# Side-chain substitutions in a minibinder against an AbfB domain

The target was an AbfB domain-containing protein from Actinoplanes.

Target sequence: MSLSSANAAGRYVTAPGGYVLLTAVGPDDPVAARRQATFQVVAGLNDRTCFSFRSADGRYLRHASWRLRLNPSDGSALFRGDATFCPQAGQPAGSVLLESSNYPGWFLRHRGDELWVDQFDGSPGFRADGSFLVRPALAD

Starting minibinder: MEEEEKEEEELKELKEELEHMITFFIVLLEIVFEQADEDDDEEDIEDFFKMIKRLFKIFKGQYDELVKRIEESEKEKKQ

Folding the sequences together gives this model.
């Protein structure tokens, strides 16, 4: 599966390295670029009713120092908490906000093309930047 | 004129919102069916069911609101 921004059409959560970016990706891009935007949703490592996102090489999306990263698990409770995101209603309908399981009230959002976990401030702008759509995988 | 353009834009937004919900469920259901075809851990299938239930509660609420918006729009046209 892939994650796209609900307010930045055609831009996807991508992990070209250890940092995660919001990047324009399309079906005509090289397979390597499309793989960097491809994840498997699994039961949340810290809460089985929530989401964790695993790459093909077994790393997980997780926040560290409030920035979203792609890292291998170290098996710790901290990592499980950092890698678990709980869905809330996004805007528009059919999108979700992704709340940090270990920092309630803090949500994944984009700041331009960077991805951060920030405290929800109640504004429509925050909600728009924090709303994501689940889409089919961009690569097999 | 302006009213027709506004109505067309609203219908497009409603269509997109419904498509987002359907796509999200299709993606998750495809994962469940792939897990069911593999002799993988039964726990993984149970976990996906829990995740789908949580998502269903969210989208059911959003769907009910969309239906309410449509019904209110239809009442305004009759007035």
């Amino acid at each position: 599966m892939s994650l796209s921004s609900a307010n930045a059409a055609g831009r996807y959560v991508t992990a070209p390295g250890g940092y995660v970016l919001l990047t324009a990706v399309g079906p005509d891009d090289p397979v390597a670029a499309r793989r960097q935007a491809t994840f498997q949703v699994v039961a949340g490592l810290n809460d089985r009713t929530c989401f964790s996102f695993r790459s093909a090489d077994g790393r997980y999306l997780r926040h560290a120092s409030w920035r979203l990263r792609l890292n291998p698990s170290d098996g710790s409770a901290l990592f499980r908490g950092d890698a678990t995101f709980c869905p809330q209603a996004g805007q528009p309908a059919g999108s979700v906000l992704l709340e940090s399981s270990n920092y309630p009230g803090w949500f994944l959002r984009h700041r331009g093309d960077e991805l951060w976990v920030d405290q929800f401030d109640g504004s429509p702008g925050f909600r728009a930047d924090g709303s994501f759509l689940v889409r089919p995988a961009l690569a097999d | 004129m302006e009213e027709e353009e506004k109505e067309e834009e609203e219908l497009k937004e409603l269509k997109e919102e419904l498509e987002h919900m359907i796509t999200f469920f299709i993606v998750l259901l495809e994962i469940v069916f792939e897990q069911a075809d593999e002799d993988d851990d039964e726990e993984d299938i149970e976990d996906f069911f829990k995740m789908i239930k949580r998502l269903f509660k969210i989208f059911k609420g959003q769907y009910d609101e969309l239906v309410k918006r449509i019904e209110e729009s239809e009442k305004e046209k009759k007035q």

Every structure and binding outcome here was predicted by computation, not measured.

## 1. E17Y

Glu17, in the binder's first helix, lay against the target's Pro92 and Ala93 and hydrogen-bonded to the Ala93 backbone. With E17Y, the modelled complex seemed about as tightly bound, and the starting design stayed. Tyrosine lost the hydrogen bond but rested on target Ala93 and Gly94, perhaps an even trade.

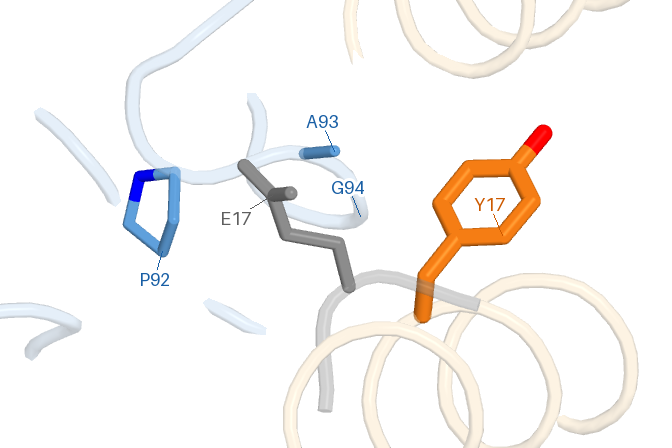
E17Y beside target Pro92, Ala93 and Gly94, with the old side chain gray, the new one orange and target residues blue. Each close-up shows one of several predicted models, with close polar atoms joined by dashes; the text follows the consensus of the predictions, so the two can differ.

## 2. I31F + R54L

Binder Ile31 touched the target's Val41, while Arg54, in the second helix, hydrogen-bonded to target Thr49 and leaned on Pro87. In the model, this mutant bound far worse and was dropped. Phe31 reached target Val41 and Val42, but Leu54 kept only Pro87. Either crowding at 31 or the missing hydrogen bond could have contributed.

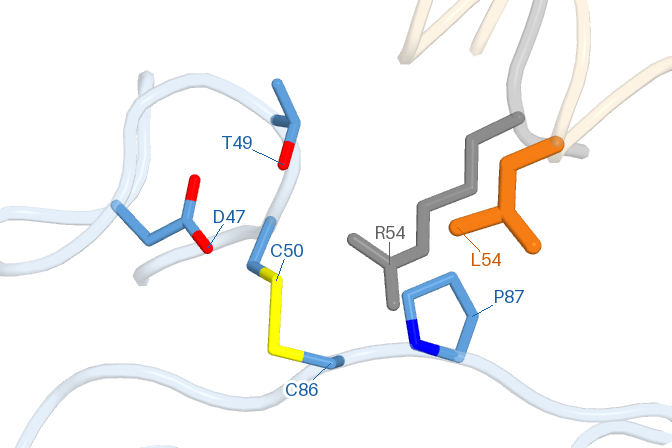
R54L near target Thr49, Cys50 and Pro87.

## 3. R54Y

R54Y changed only the arginine spanning target Thr49 and Pro87. The predicted verdict was a large loss. The mutant had no reliable bound position, so contacts could not explain it, though a rigid tyrosine may have fitted this design poorly.

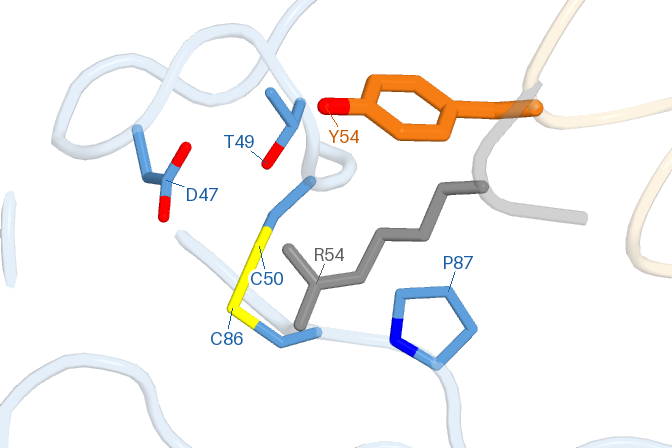
R54Y laid onto the earlier design's pose, near target Thr49, Cys50 and Pro87.

## 4. V27A + M51F

Binder Val27 met the target's Met1 and Val134, and Met51 lay across target Val42, Ala43, Thr49 and Phe51. Against the starting design, this mutant was predicted to be a far poorer binder. It could not be placed with confidence. Alanine may have left a gap, or phenylalanine may have jammed where flexible methionine fitted.

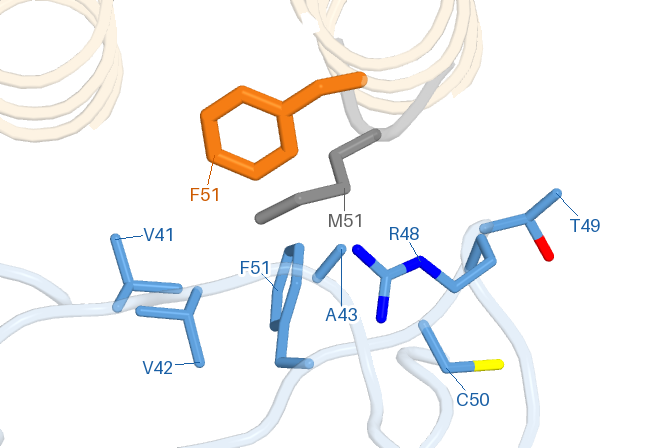
M51F laid onto the earlier design's pose, near target Val42, Ala43, Thr49 and Phe51.

## 5. E17Q + I31V

These substitutions neutralized the glutamate beside target Pro92 and Ala93 and shortened the isoleucine on target Val41. The pair enhanced predicted affinity and became the best design so far. Gln17 kept both neighbors without the hydrogen bond, while Val31 touched target Val41, Val42 and Phe51. The smaller side chain may have let the helix settle closer, although neither substitution was tested alone.

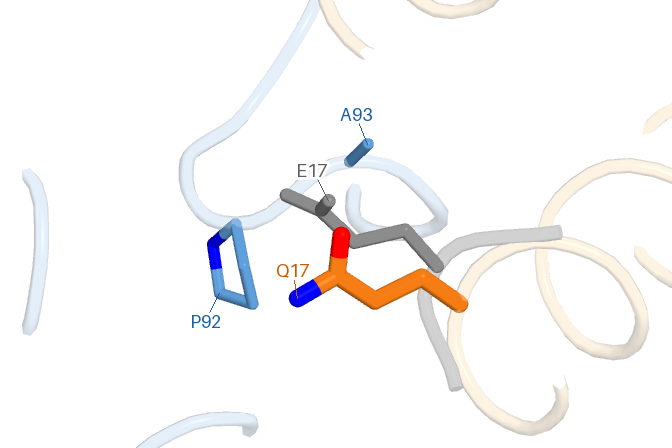
E17Q beside target Pro92 and Ala93.

## 6. Q35E

Binder Gln35 rested on the target's Ala43. Q35E gave a tighter binder in the prediction and was carried forward. Glutamate added a hydrogen bond to the Ala43 backbone and a salt bridge to target Arg48, so a negative charge near that arginine probably helped.

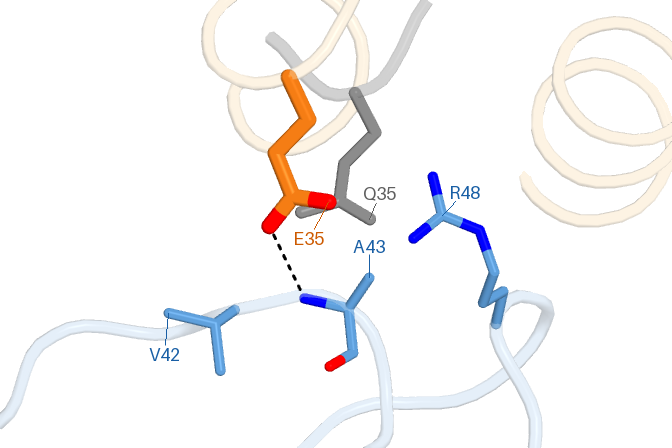
Q35E with target Val42, Ala43 and Arg48.

## 7. I58V

Ile58, in the binder's second helix, covered the target's Pro87, Gln88 and Ala89. With I58V, the computed complex seemed far more loosely bound, and isoleucine stayed. Valine touched the same residues, so its own contacts did not explain the drop. It may have filled the space less well, and binder Val31 also lost its hold on target Ala43 and Phe51.

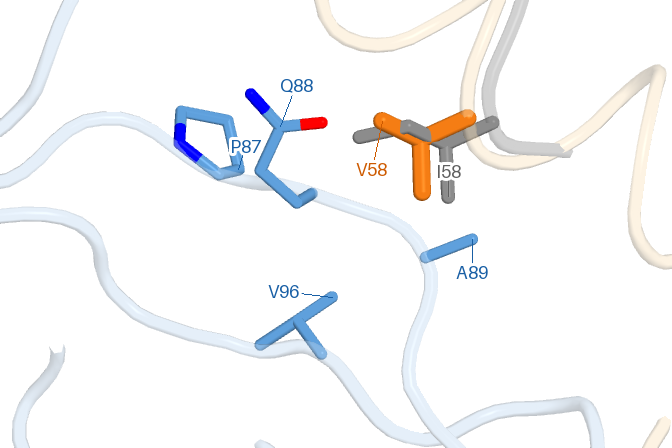
I58V against target Pro87, Gln88 and Ala89.

## 8. H20N + L28F

Binder His20 touched the target's Gly94 and Leu133, and Leu28 touched target Val41 and Phe51. In the model, this mutant bound better, making it the best design so far. Asn20 kept the same partners, while Phe28 extended to target Phe53 and Val134. The ring plausibly filled a hydrophobic patch, though Asn20 may share the credit. The gain came even as binder Glu35 lost its hydrogen bond and salt bridge.

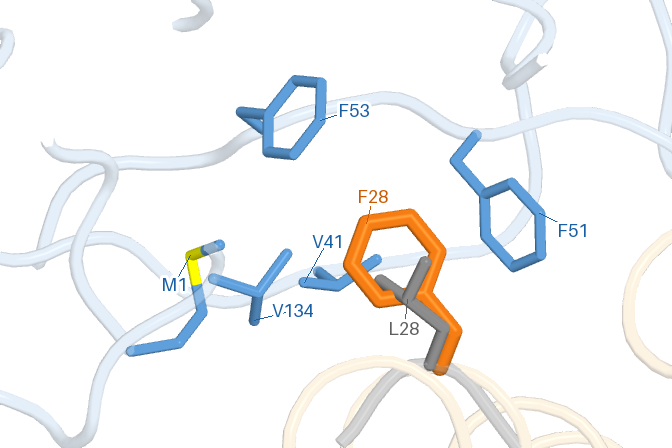
L28F among target Val41, Phe51, Phe53 and Val134.

## 9. T23W + L55F

Binder Thr23 sat against the target's Val134 and Arg135, and Leu55 against target Phe51. The computed result was a large loss, and neither substitution was kept. Trp23 touched target Pro136 instead, and Phe55 made no consistent target contact. Binder Phe28 also left target Val41, suggesting that the extra bulk disturbed nearby packing.

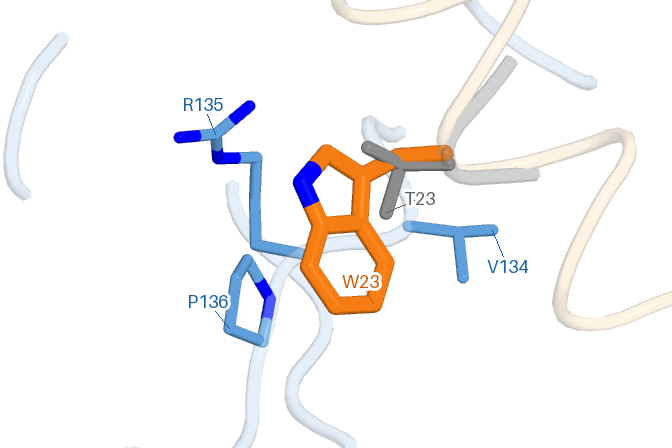
T23W near target Val134, Arg135 and Pro136.

## 10. Q17E + E35V

Binder Gln17 lay on the target's Ala93, and Glu35 on target Ala43. Compared with the best design so far, this mutant was predicted to bind less well and was set aside. Glu17 still met Ala93, but Val35 only grazed target Ala43 and Arg48. Valine was perhaps too short, and it lacked a charge to complement the arginine, though restoring glutamate at 17 could also have hurt.

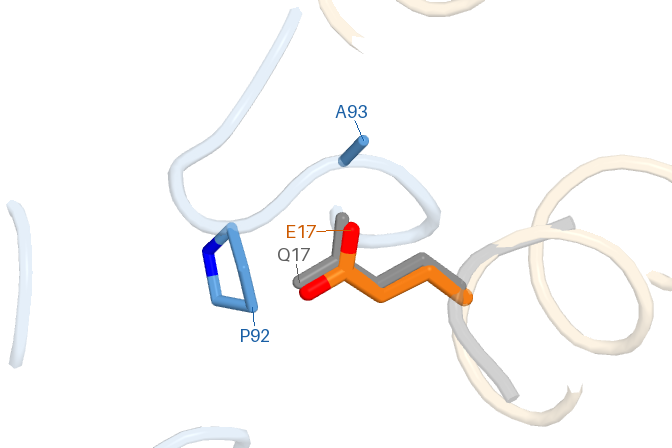
Q17E beside target Pro92 and Ala93.

## 11. F24W + R54F

Binder Phe24 contacted the target's Pro87, Val96 and Val134, while Arg54 made two hydrogen bonds to target Thr49 and touched Pro87. The pair roughly preserved predicted affinity and was not adopted. Trp24 kept both valines and swapped Pro87 for target Gly94, while Phe54 retained only Pro87. The Thr49 hydrogen bonds thus looked dispensable here, although tryptophan may have offset their loss.

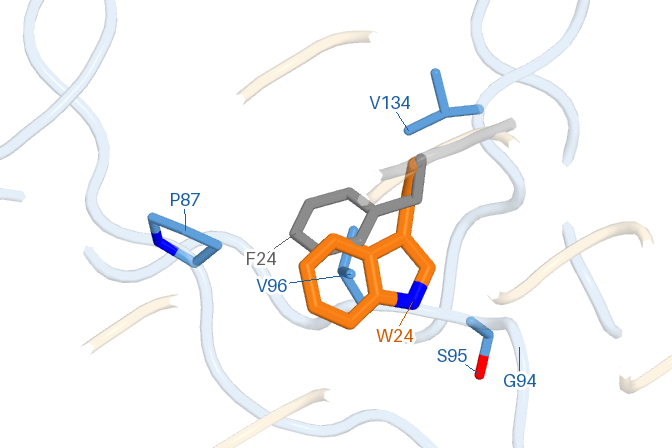
F24W with target Pro87, Gly94, Val96 and Val134.

## 12. V27I + E65D

Binder Val27 touched the target's Met1 and Val134, whereas Glu65 only brushed target Gln91 and Ala93. The mutant was modelled as about equally tight, leaving the best design so far in place. Ile27 kept both partners and Asp65 skimmed Gln91, as might be expected of conservative substitutions.

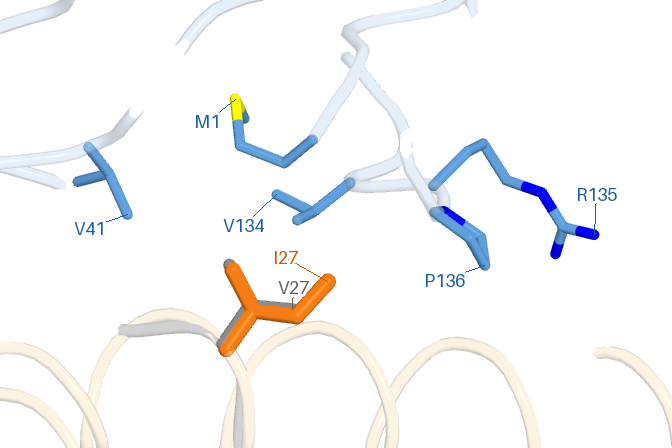
V27I near target Met1 and Val134.

## 13. Q62M

Binder Gln62 lay on the target's Ala93 and hydrogen-bonded to the backbone of Gly94 and Ser95. With Q62M, the predicted complex seemed more loosely bound, so glutamine stayed. Methionine touched target Ala93 and Gly94 but made neither hydrogen bond. This loop's backbone probably prefers a polar partner.

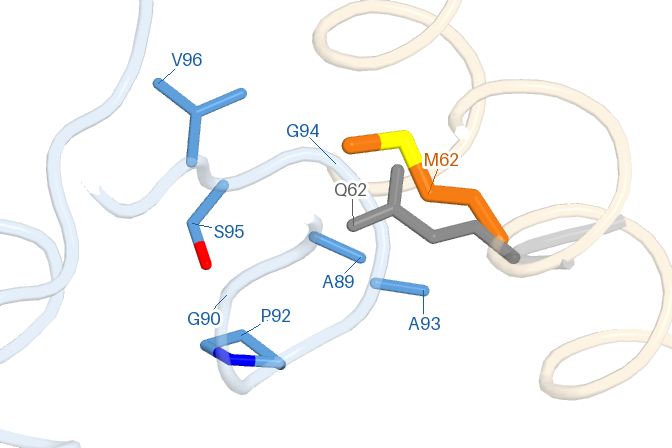
Q62M beside target Ala93, Gly94 and Ser95.

## 14. I58G + E65M

Binder Ile58 covered target Pro87 through Ala89, and Glu65 lay at the fringe by target Gln91 and Ala93. In the model, this mutant bound far worse and was discarded. Met65 made fuller contact with Gln91 and Ala93, but Gly58 scarcely reached Ala89. As with valine, lost bulk at 58 was the likely cause, and glycine can also destabilize a helix.

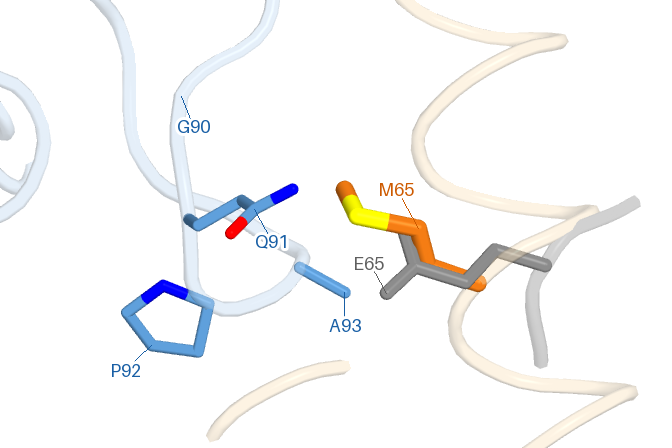
E65M near target Gln91 and Ala93.

## 15. Q17K + T23K

Lysines replaced binder Gln17, on target Ala93, and Thr23, on target Val134 and Arg135. The predicted outcome was a loss, and both were dropped. Lys17 kept Ala93, while Lys23 touched Val134 and target Pro136 but no longer Arg135. Repulsion from that arginine was possible, but the contacts did not settle the cause.

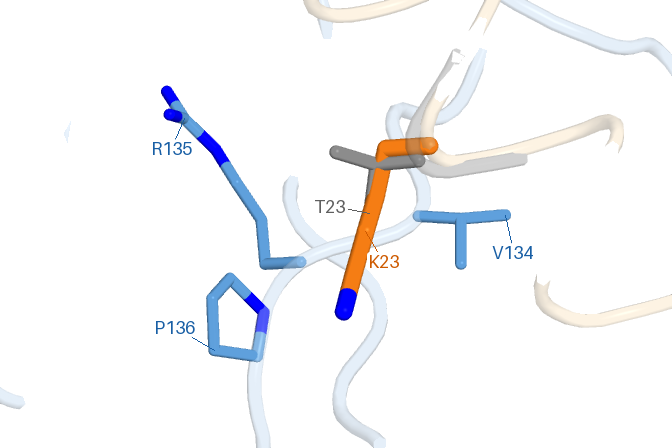
T23K near target Val134, Arg135 and Pro136.

## 16. E34A + L55N

Binder Glu34 made only glancing contact with the target's Gln40 and Val41, while Leu55 rested on target Phe51. Against the best design so far, this mutant was predicted to be a much poorer binder. Ala34 had no lasting target contact. Asn55 still met Phe51, but binder Phe28 lost both that residue and target Val41. A polar amide may have disrupted this hydrophobic cluster.

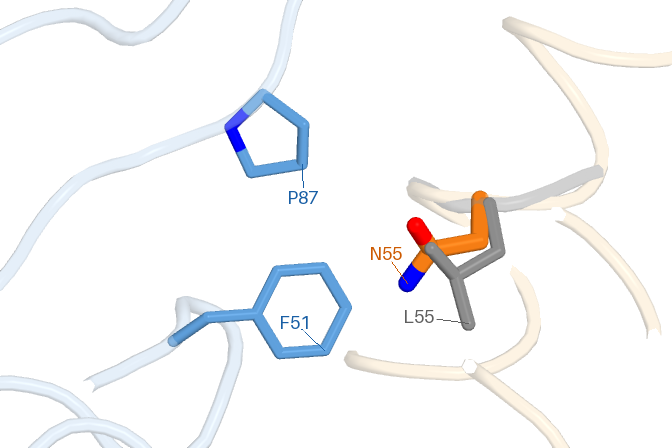
L55N near target Phe51 and Pro87.

## What this target wants

The best design overall was mutant 8, carrying E17Q + H20N + L28F + I31V + Q35E. It was predicted to bind far better than the start, with a confidently modelled interface.

Final sequence: MEEEEKEEEELKELKEQLENMITFFIVFLEVVFEEADEDDDEEDIEDFFKMIKRLFKIFKGQYDELVKRIEESEKEKKQ

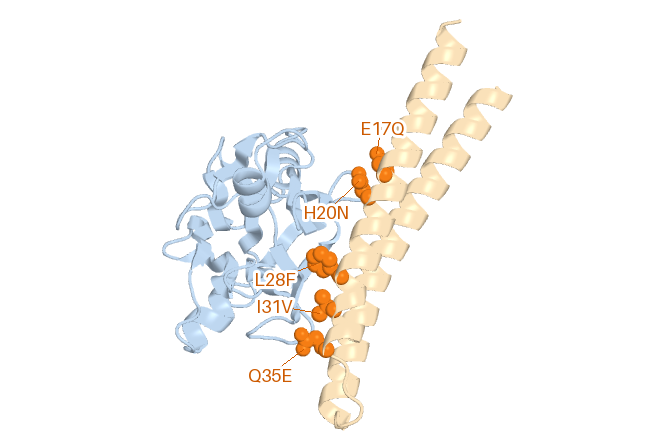
The final complex, with the target pale blue, the binder pale orange and side chains that differ from the start as orange spheres.

The predictions favor a closely fitted hydrophobic center. The binder's first helix supplied aromatic rings at 24 and 28 and compact aliphatic side chains at 27 and 31, covering the target's Met1, Val41, Phe51, Phe53, Val96 and Val134. The second added Met51 and Leu55 on target Phe51, and Ile58 on target Pro87 through Ala89.

Around that center, they favor polar binder residues: Gln62 for the backbone of target Gly94 and Ser95, Glu35 and Asp44 near target Arg48, and neutral Gln17, Asn20 and Thr23 along the edge. Binder Arg54 hydrogen-bonded to target Thr49, though phenylalanine was tolerated there alongside Trp24.

The clearest things to avoid, each predicted to hurt on its own, are shortening Ile58, replacing Gln62 with a nonpolar side chain, and tyrosine at 54. Paired substitutions also cast doubt on alanine at 27, phenylalanine at 31, 51 or 55, asparagine at 55, valine at 35, and tryptophan or lysine at 23.